User: What is the target, and where does the binder sit?

Target: MARYERKDAFHQRAKREGFRSRAAYKLQEMQGAHRVLRAGQRVVDLGCWPGGWLQVAAAEVGSAGRVVGVDLAKVDPPLELANVFALVGDLTEGPVQKEILERLGGPADVLLSDAAPKLTGVRATDRAREEALLEAIETAAPALLATGGSLLVKLLDCPEAQAFQERVRGRVASVRVLKPRASRKGTTERYLLGRGWKG

Starting binder: NLEDEIYDFLYAQYVPLWLLFLEASDLEEEGKDEEKYKETKAEFEKRFDIFEKDYKKYGKDIEQIQHAYKMAKAMKEAL

In silico complex, binder last:
Amino acid sequence: MARYERKDAFHQRAKREGFRSRAAYKLQEMQGAHRVLRAGQRVVDLGCWPGGWLQVAAAEVGSAGRVVGVDLAKVDPPLELANVFALVGDLTEGPVQKEILERLGGPADVLLSDAAPKLTGVRATDRAREEALLEAIETAAPALLATGGSLLVKLLDCPEAQAFQERVRGRVASVRVLKPRASRKGTTERYLLGRGWKG
Amino acid sequence: NLEDEIYDFLYAQYVPLWLLFLEASDLEEEGKDEEKYKETKAEFEKRFDIFEKDYKKYGKDIEQIQHAYKMAKAMKEAL
Repeated sequence: MARYERKDAFHQRAKREGFRSRAAYKLQEMQGAHRVLRAGQRVVDLGCWPGGWLQVAAAEVGSAGRVVGVDLAKVDPPLELANVFALVGDLTEGPVQKEILERLGGPADVLLSDAAPKLTGVRATDRAREEALLEAIETAAPALLATGGSLLVKLLDCPEAQAFQERVRGRVASVRVLKPRASRKGTTERYLLGRGWKG
Repeated sequence: NLEDEIYDFLYAQYVPLWLLFLEASDLEEEGKDEEKYKETKAEFEKRFDIFEKDYKKYGKDIEQIQHAYKMAKAMKEAL
């Protein structure tokens, strides 16, 4: 009884002080292997809820950098990090994109997205939802991402994501497809890392 | 440059700590393999000691590594 209660208290404290989602560990792993983020950078996180990637990005860019996230869902409780701002909004809307740029102080050096559609189990529906999400990101990138910048975007296993990857390959100097070990077993997700955005 | 090399060196030690912490947390939540939990915790502690020593020697002035060390200490206290 007392042993269980002490262990629970330590676990609750560690979870409160830890990242908000397992997704954060995926970004940390990719950061260690590929150095996606650097001190002082401006970072946008598209589909940022519940905030795990915001926490990682904030720590990596440091006090000289800045992170802005956007999601339809509110990041709650607030992260209370001086270099992070999380917007509630639709990333496809011009006013939302303008506010992102204003809060960043300019175009992003890095565009992040760990966003995925809610899967229904109906293949055609899920592919259409993935396509729409990736098209939204693709359309927003020219407004948000600086020339020379990098992007890191979650891809699901479908032809529409492959087509998105091929289009991005033409817009960047290099691409790499990543599969972090921190991903849950049985997932088919991958991450497209593009460097040297052409504009 | 030297700061980038120190960052890469220490971050390479830090990432495995998170992976071990995640594994230990999963094992504890499942509650099925106390021996594997203890082994995972022991490996975490061994790697943490190396990371802490190298952090104190090389990493104290790097903001990103200061954050990594704070998180690693919280993970150790939780296990």

Advisor: The target is bacterial ribosomal RNA large subunit methyltransferase E. Its site is largely helical, with Phe19, Tyr25 and Gln28 amid charged residues such as Arg22, Glu29, Arg35 and Glu60. The 79-residue minibinder meets it mainly through its first and third helices. All structures and binding outcomes here are predictions from a modeled interface, not measurements.

User: With the starting binder as the reference, what about tyrosine in place of both Gln64 and Ala74?

Advisor: This round is computed to be strongly unfavorable. On the third helix, Gln64 rests against target Glu60 and hydrogen-bonds to its backbone, while Ala74 only grazes target Glu17. The variant cannot be placed reliably, so crowding by the rings is only a guess.

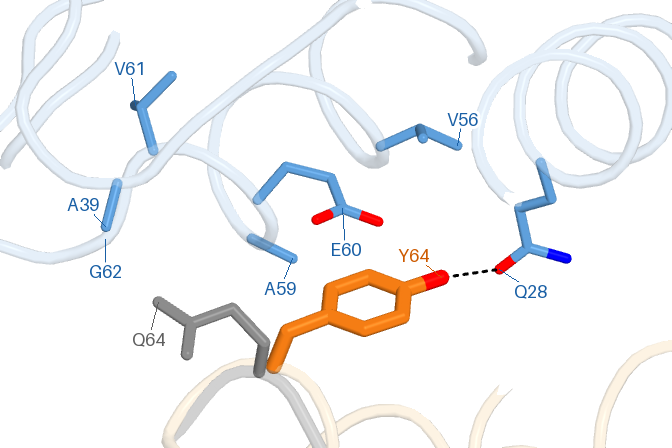
Tyrosine in place of Gln64, near target Ala59 and Glu60, with the old side chain gray, the new one orange and target residues blue. Only one of the repeated predictions is pictured each time, with dashes for its possible hydrogen bonds; the text follows the consensus of the predictions, so the two can differ.

User: And arginine in place of Asp26?

Advisor: The calculation strongly disfavors it. Asp26, on the first helix, forms a salt bridge with target Arg22. No dependable pose emerges for the variant, but the swap probably turns attraction into repulsion between positive charges.

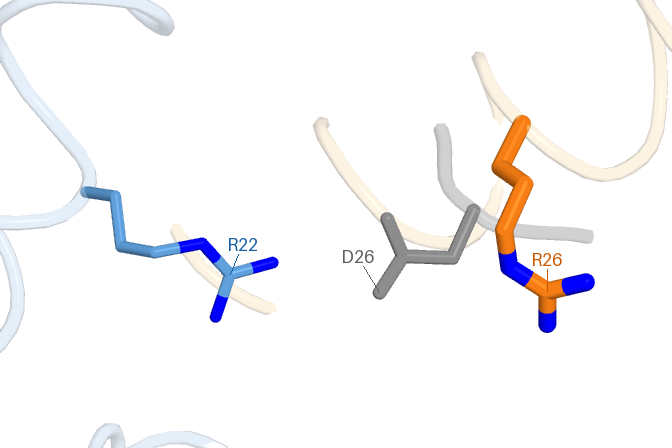
Arginine in place of Asp26, with target Arg22.

User: What about arginine in place of Tyr11, with glycine in place of Ala74?

Advisor: The pair is computed to be highly unfavorable. Tyr11, on the first helix, lies against target Gln31, Gly32 and Glu60, hydrogen-bonding to the last. The new binding arrangement is uncertain. Losing the ring could matter, as could glycine loosening the third helix.

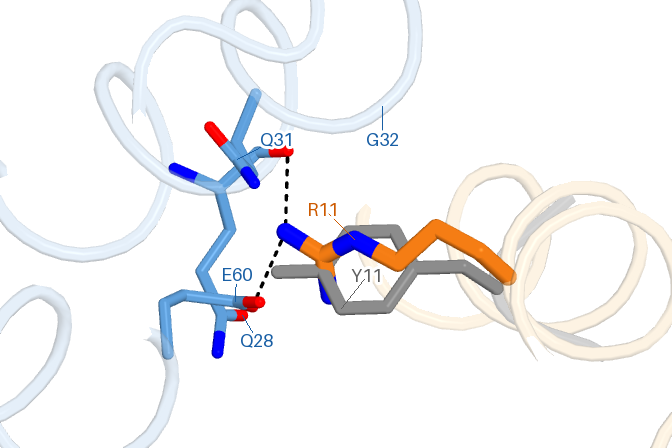
Arginine in place of Tyr11, with target Gln31, Gly32 and Glu60.

User: And methionine in place of Tyr11, alone?

Advisor: That is disfavored by the calculation, again without a trustworthy pose. Methionine is hydrophobic but, like arginine, lacks the aromatic ring and hydroxyl, suggesting that this spot prefers flat packing combined with a well-placed hydrogen bond.

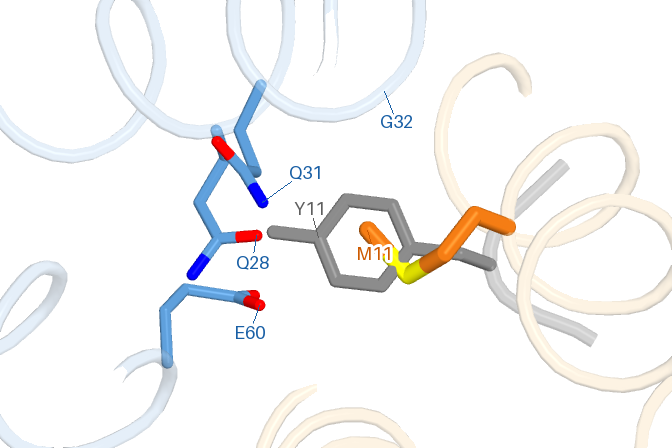
Methionine in place of Tyr11, with target Gln31, Gly32 and Glu60.

User: How does arginine in place of Met71 fare?

Advisor: It is computed to be about neutral, so the reference stays. This third-helix position trades contact with target Gly18 for neighboring Phe19, apparently for little net benefit. Elsewhere, binder Asp4 loses its salt bridge to target Arg38.

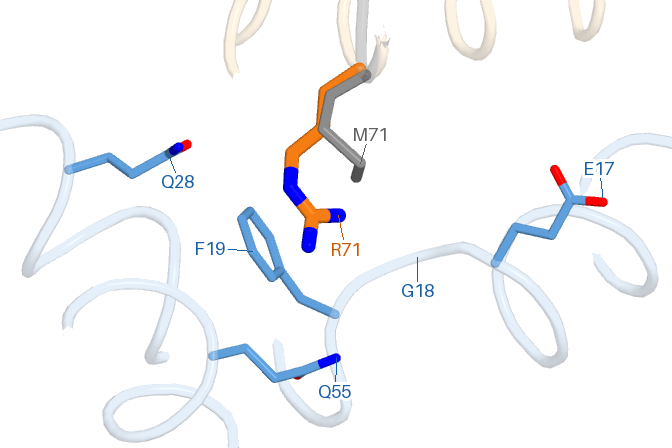
Arginine in place of Met71, with target Gly18 and Phe19.

User: What about tryptophan in place of Met71?

Advisor: This swap is computed to be favorable and becomes the reference. Where methionine touches target Gly18, tryptophan reaches Phe19, Gln28 and Ala59, its broad ring system plausibly bridging them. Binder Tyr7 gains packing against target Glu60, and binder Met75 against target Tyr25. Some contacts disappear, including the salt bridge from binder Asp4 to target Arg38.

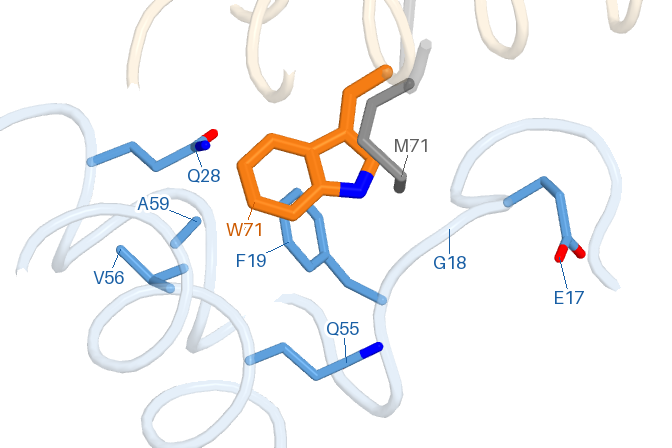
Tryptophan in place of Met71, with target Phe19, Gln28 and Ala59.

User: And tyrosine in place of that Trp71?

Advisor: The calculation disfavors it, so tryptophan stays. Tyrosine touches target Gly18 and Phe19 but gives up Gln28 and Ala59, and binder Met75 leaves target Tyr25. An aromatic ring alone seems insufficient without tryptophan's breadth.

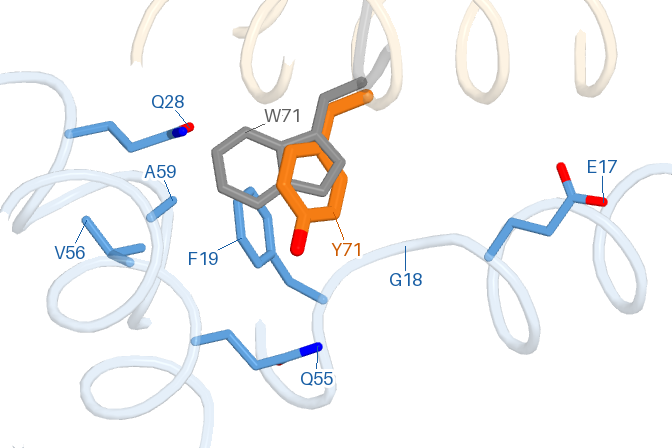
Tyrosine in place of Trp71, with target Gly18, Phe19, Gln28 and Ala59.

User: What comes of phenylalanine in place of Leu22, with aspartate in place of Glu63?

Advisor: Together they are computed to be unfavorable. On the first helix, phenylalanine meets target Arg22 and Tyr25, as leucine does. On the third, Glu63 touches target Gly62 and hydrogen-bonds to the Ser63 backbone, whereas aspartate makes no lasting contact. The shorter acid probably cannot reach that loop, though this round does not separate the swaps.

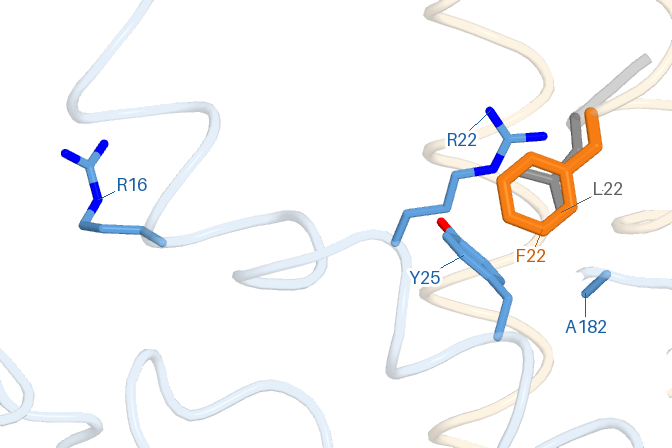
Phenylalanine in place of Leu22, with target Arg22 and Tyr25.

User: Suppose phenylalanine in place of Leu22 comes with histidine in place of Leu19?

Advisor: That combination is favored by the calculation, and both swaps enter the reference. Leu19, on the first helix, leans on target Arg181, while histidine hydrogen-bonds to target Glu29. Phe22 keeps leucine's partners, though binder Met75 and Ala78 lose packing. A polar partner for the target's acid is a plausible source of the gain, but histidine is not tested alone.

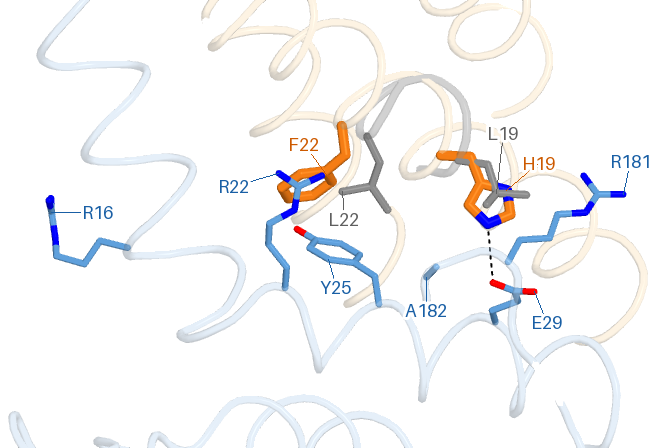
Histidine in place of Leu19 and phenylalanine in place of Leu22, with target Arg22, Tyr25, Glu29 and Arg181.

User: How about leucine in place of Tyr14 and arginine in place of Gln64?

Advisor: This round is strongly disfavored by the calculation. Tyr14, on the first helix, packs against target Gln28 and hydrogen-bonds to it, while leucine finds no consistent partner. Arginine still touches target Glu60 but lacks glutamine's bond to the backbone. Either loss could be costly.

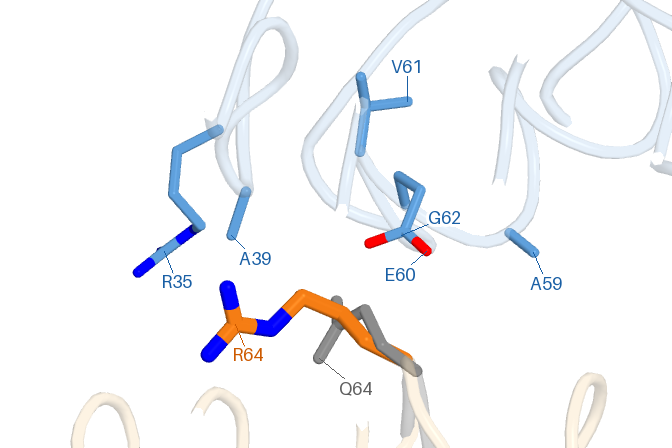
Arginine in place of Gln64, with target Ala59, Glu60 and Val61.

User: What about isoleucine in place of Trp18, with leucine in place of Phe22?

Advisor: These are computed to be strongly favorable and give the new reference. Trp18, on the first helix, contacts target Tyr25, Gln28, Glu29 and Ala182, with a hydrogen bond to Gln28. Isoleucine retains only the packing on Tyr25 and Gln28. The restored Leu22 keeps target Arg22 and Tyr25 and adds Ala182.

Meanwhile, binder Phe21 gains target Phe10 and Tyr25, and binder Glu28 regains target Lys7. The smaller side chains may let the helix settle more snugly, though the credit belongs to the pair.

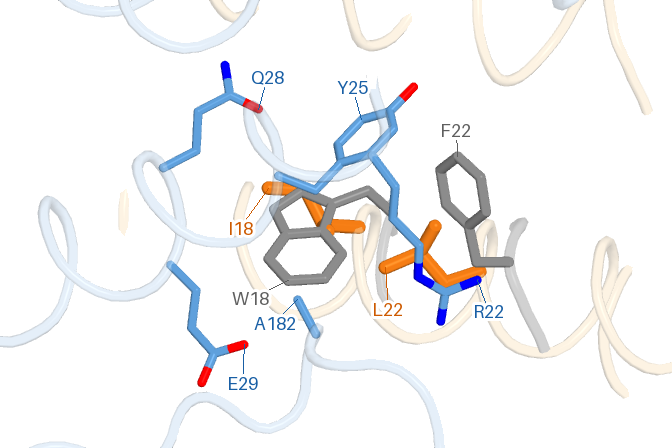
Isoleucine in place of Trp18 and leucine in place of Phe22, with target Arg22, Tyr25, Gln28 and Ala182.

User: And aspartate in place of Tyr7, with leucine in place of Phe21?

Advisor: The calculation heavily disfavors these first-helix swaps. Tyr7 hydrogen-bonds to target Gln31 and Glu60. Aspartate instead forms a salt bridge with target Arg35, but brings negative charge close to Glu60, which also loses its bond to binder Tyr11. Leu21 holds target Tyr25 but drops Phe10. Repulsion and lost contacts likely outweigh the new bridge.

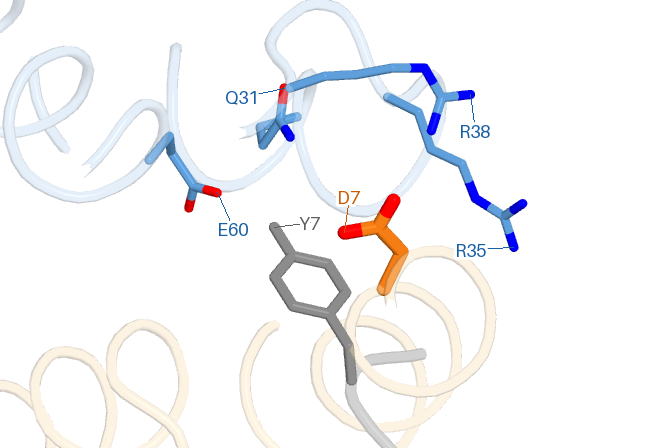
Aspartate in place of Tyr7, with target Gln31, Arg35 and Glu60.

User: What happens with glutamine in place of Asp8 and tryptophan in place of Leu22?

Advisor: The result is computed to be very unfavorable. Position 8, on the first helix, only brushes target Arg35 with either residue. Trp22 keeps target Arg22 and Tyr25 but loses Ala182, while binder Phe21 parts from target Tyr25 and binder Glu28 from target Lys7. Bulk may unseat the helix, although removing Asp8's charge could contribute.

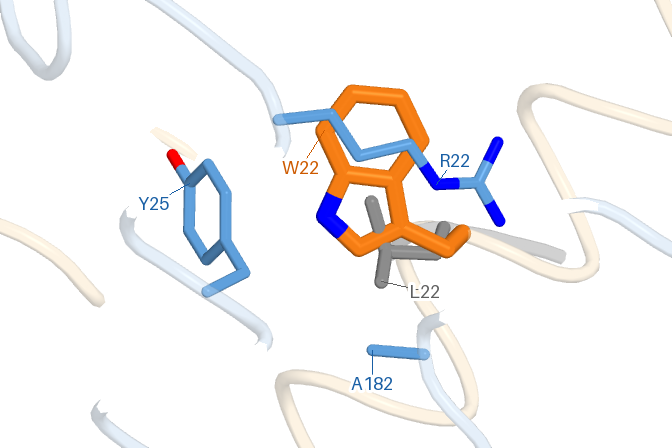
Tryptophan in place of Leu22, with target Arg22, Tyr25 and Ala182.

User: And asparagine in place of His67?

Advisor: The calculation finds essentially no change, and the reference keeps histidine. Either side chain rests on target Ala59 from the third helix, so the ring seems dispensable. A new hydrogen bond from the binder's Ala78 backbone to target Arg13 brings no evident advantage.

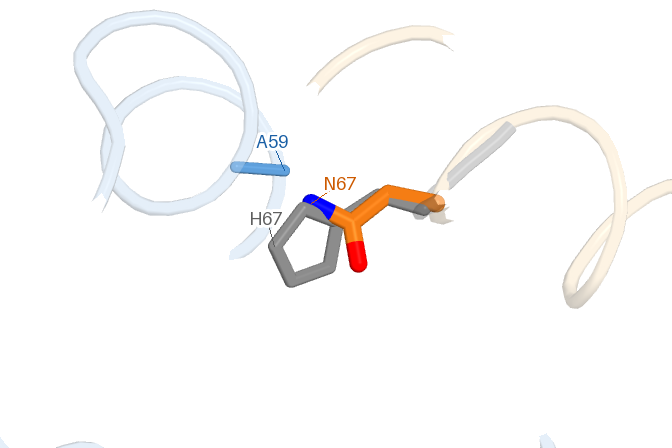
Asparagine in place of His67, with target Ala59.

User: What about isoleucine in place of Tyr7, with glycine in place of Glu77?

Advisor: This pair is computed to be unfavorable. Isoleucine merely skims target Arg35 and cannot make tyrosine's hydrogen bonds to target Gln31 and Glu60. Glycine removes the third helix's salt bridge to target Arg13, and binder Gln64 also loses its bond to the target backbone. Both swaps may share the cost.

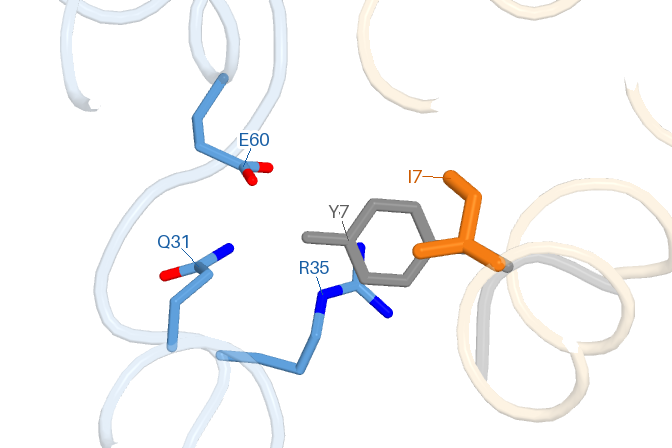
Isoleucine in place of Tyr7, with target Gln31, Arg35 and Glu60.

User: Which design comes out best overall?

Advisor: The reference from the eleventh round, which the calculation strongly favors over the start, with a confidently predicted interface. It carries isoleucine in place of Trp18, histidine in place of Leu19 and tryptophan in place of Met71, with position 22 back at leucine.

Final binder: NLEDEIYDFLYAQYVPLIHLFLEASDLEEEGKDEEKYKETKAEFEKRFDIFEKDYKKYGKDIEQIQHAYKWAKAMKEAL

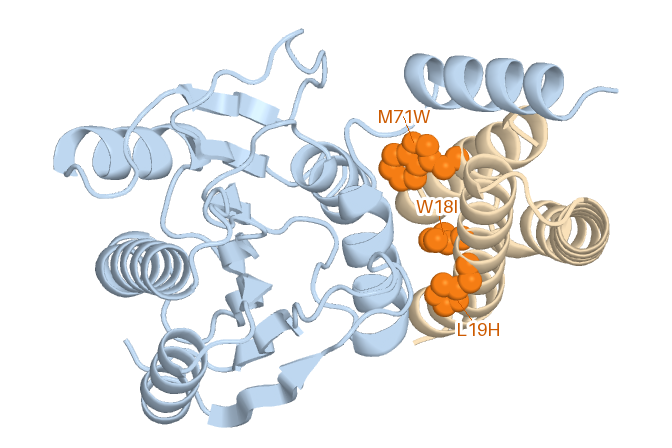
The whole final complex, with the target pale blue, the binder pale orange and side chains that differ from the start as orange spheres.

User: So what does this target want from a binder?

Advisor: Along the binder's first helix, the predictions favor tyrosines at 7, 11 and 14, which combine packing with hydrogen bonds across target Gln28, Gln31 and Glu60. They also favor medium-sized aliphatic residues at 18 and 22 and phenylalanine at 21 around target Tyr25, histidine at 19 facing target Glu29, and an acid at 26 opposite target Arg22.

On the third helix, they favor tryptophan at 71, spanning target Phe19, Gln28 and Ala59. Binder Glu63 and Gln64 supply polar groups that reach the target backbone, and Glu77 pairs with target Arg13. The preferences at 11, 26 and 71 rest on single swaps, while the others are inferred from pairs.

The predictions argue against placing like charges beside target Arg22 or Glu60, replacing the binder's hydrogen-bonding tyrosines, shortening its Glu63, or loading positions 18 and 22 with bulky rings.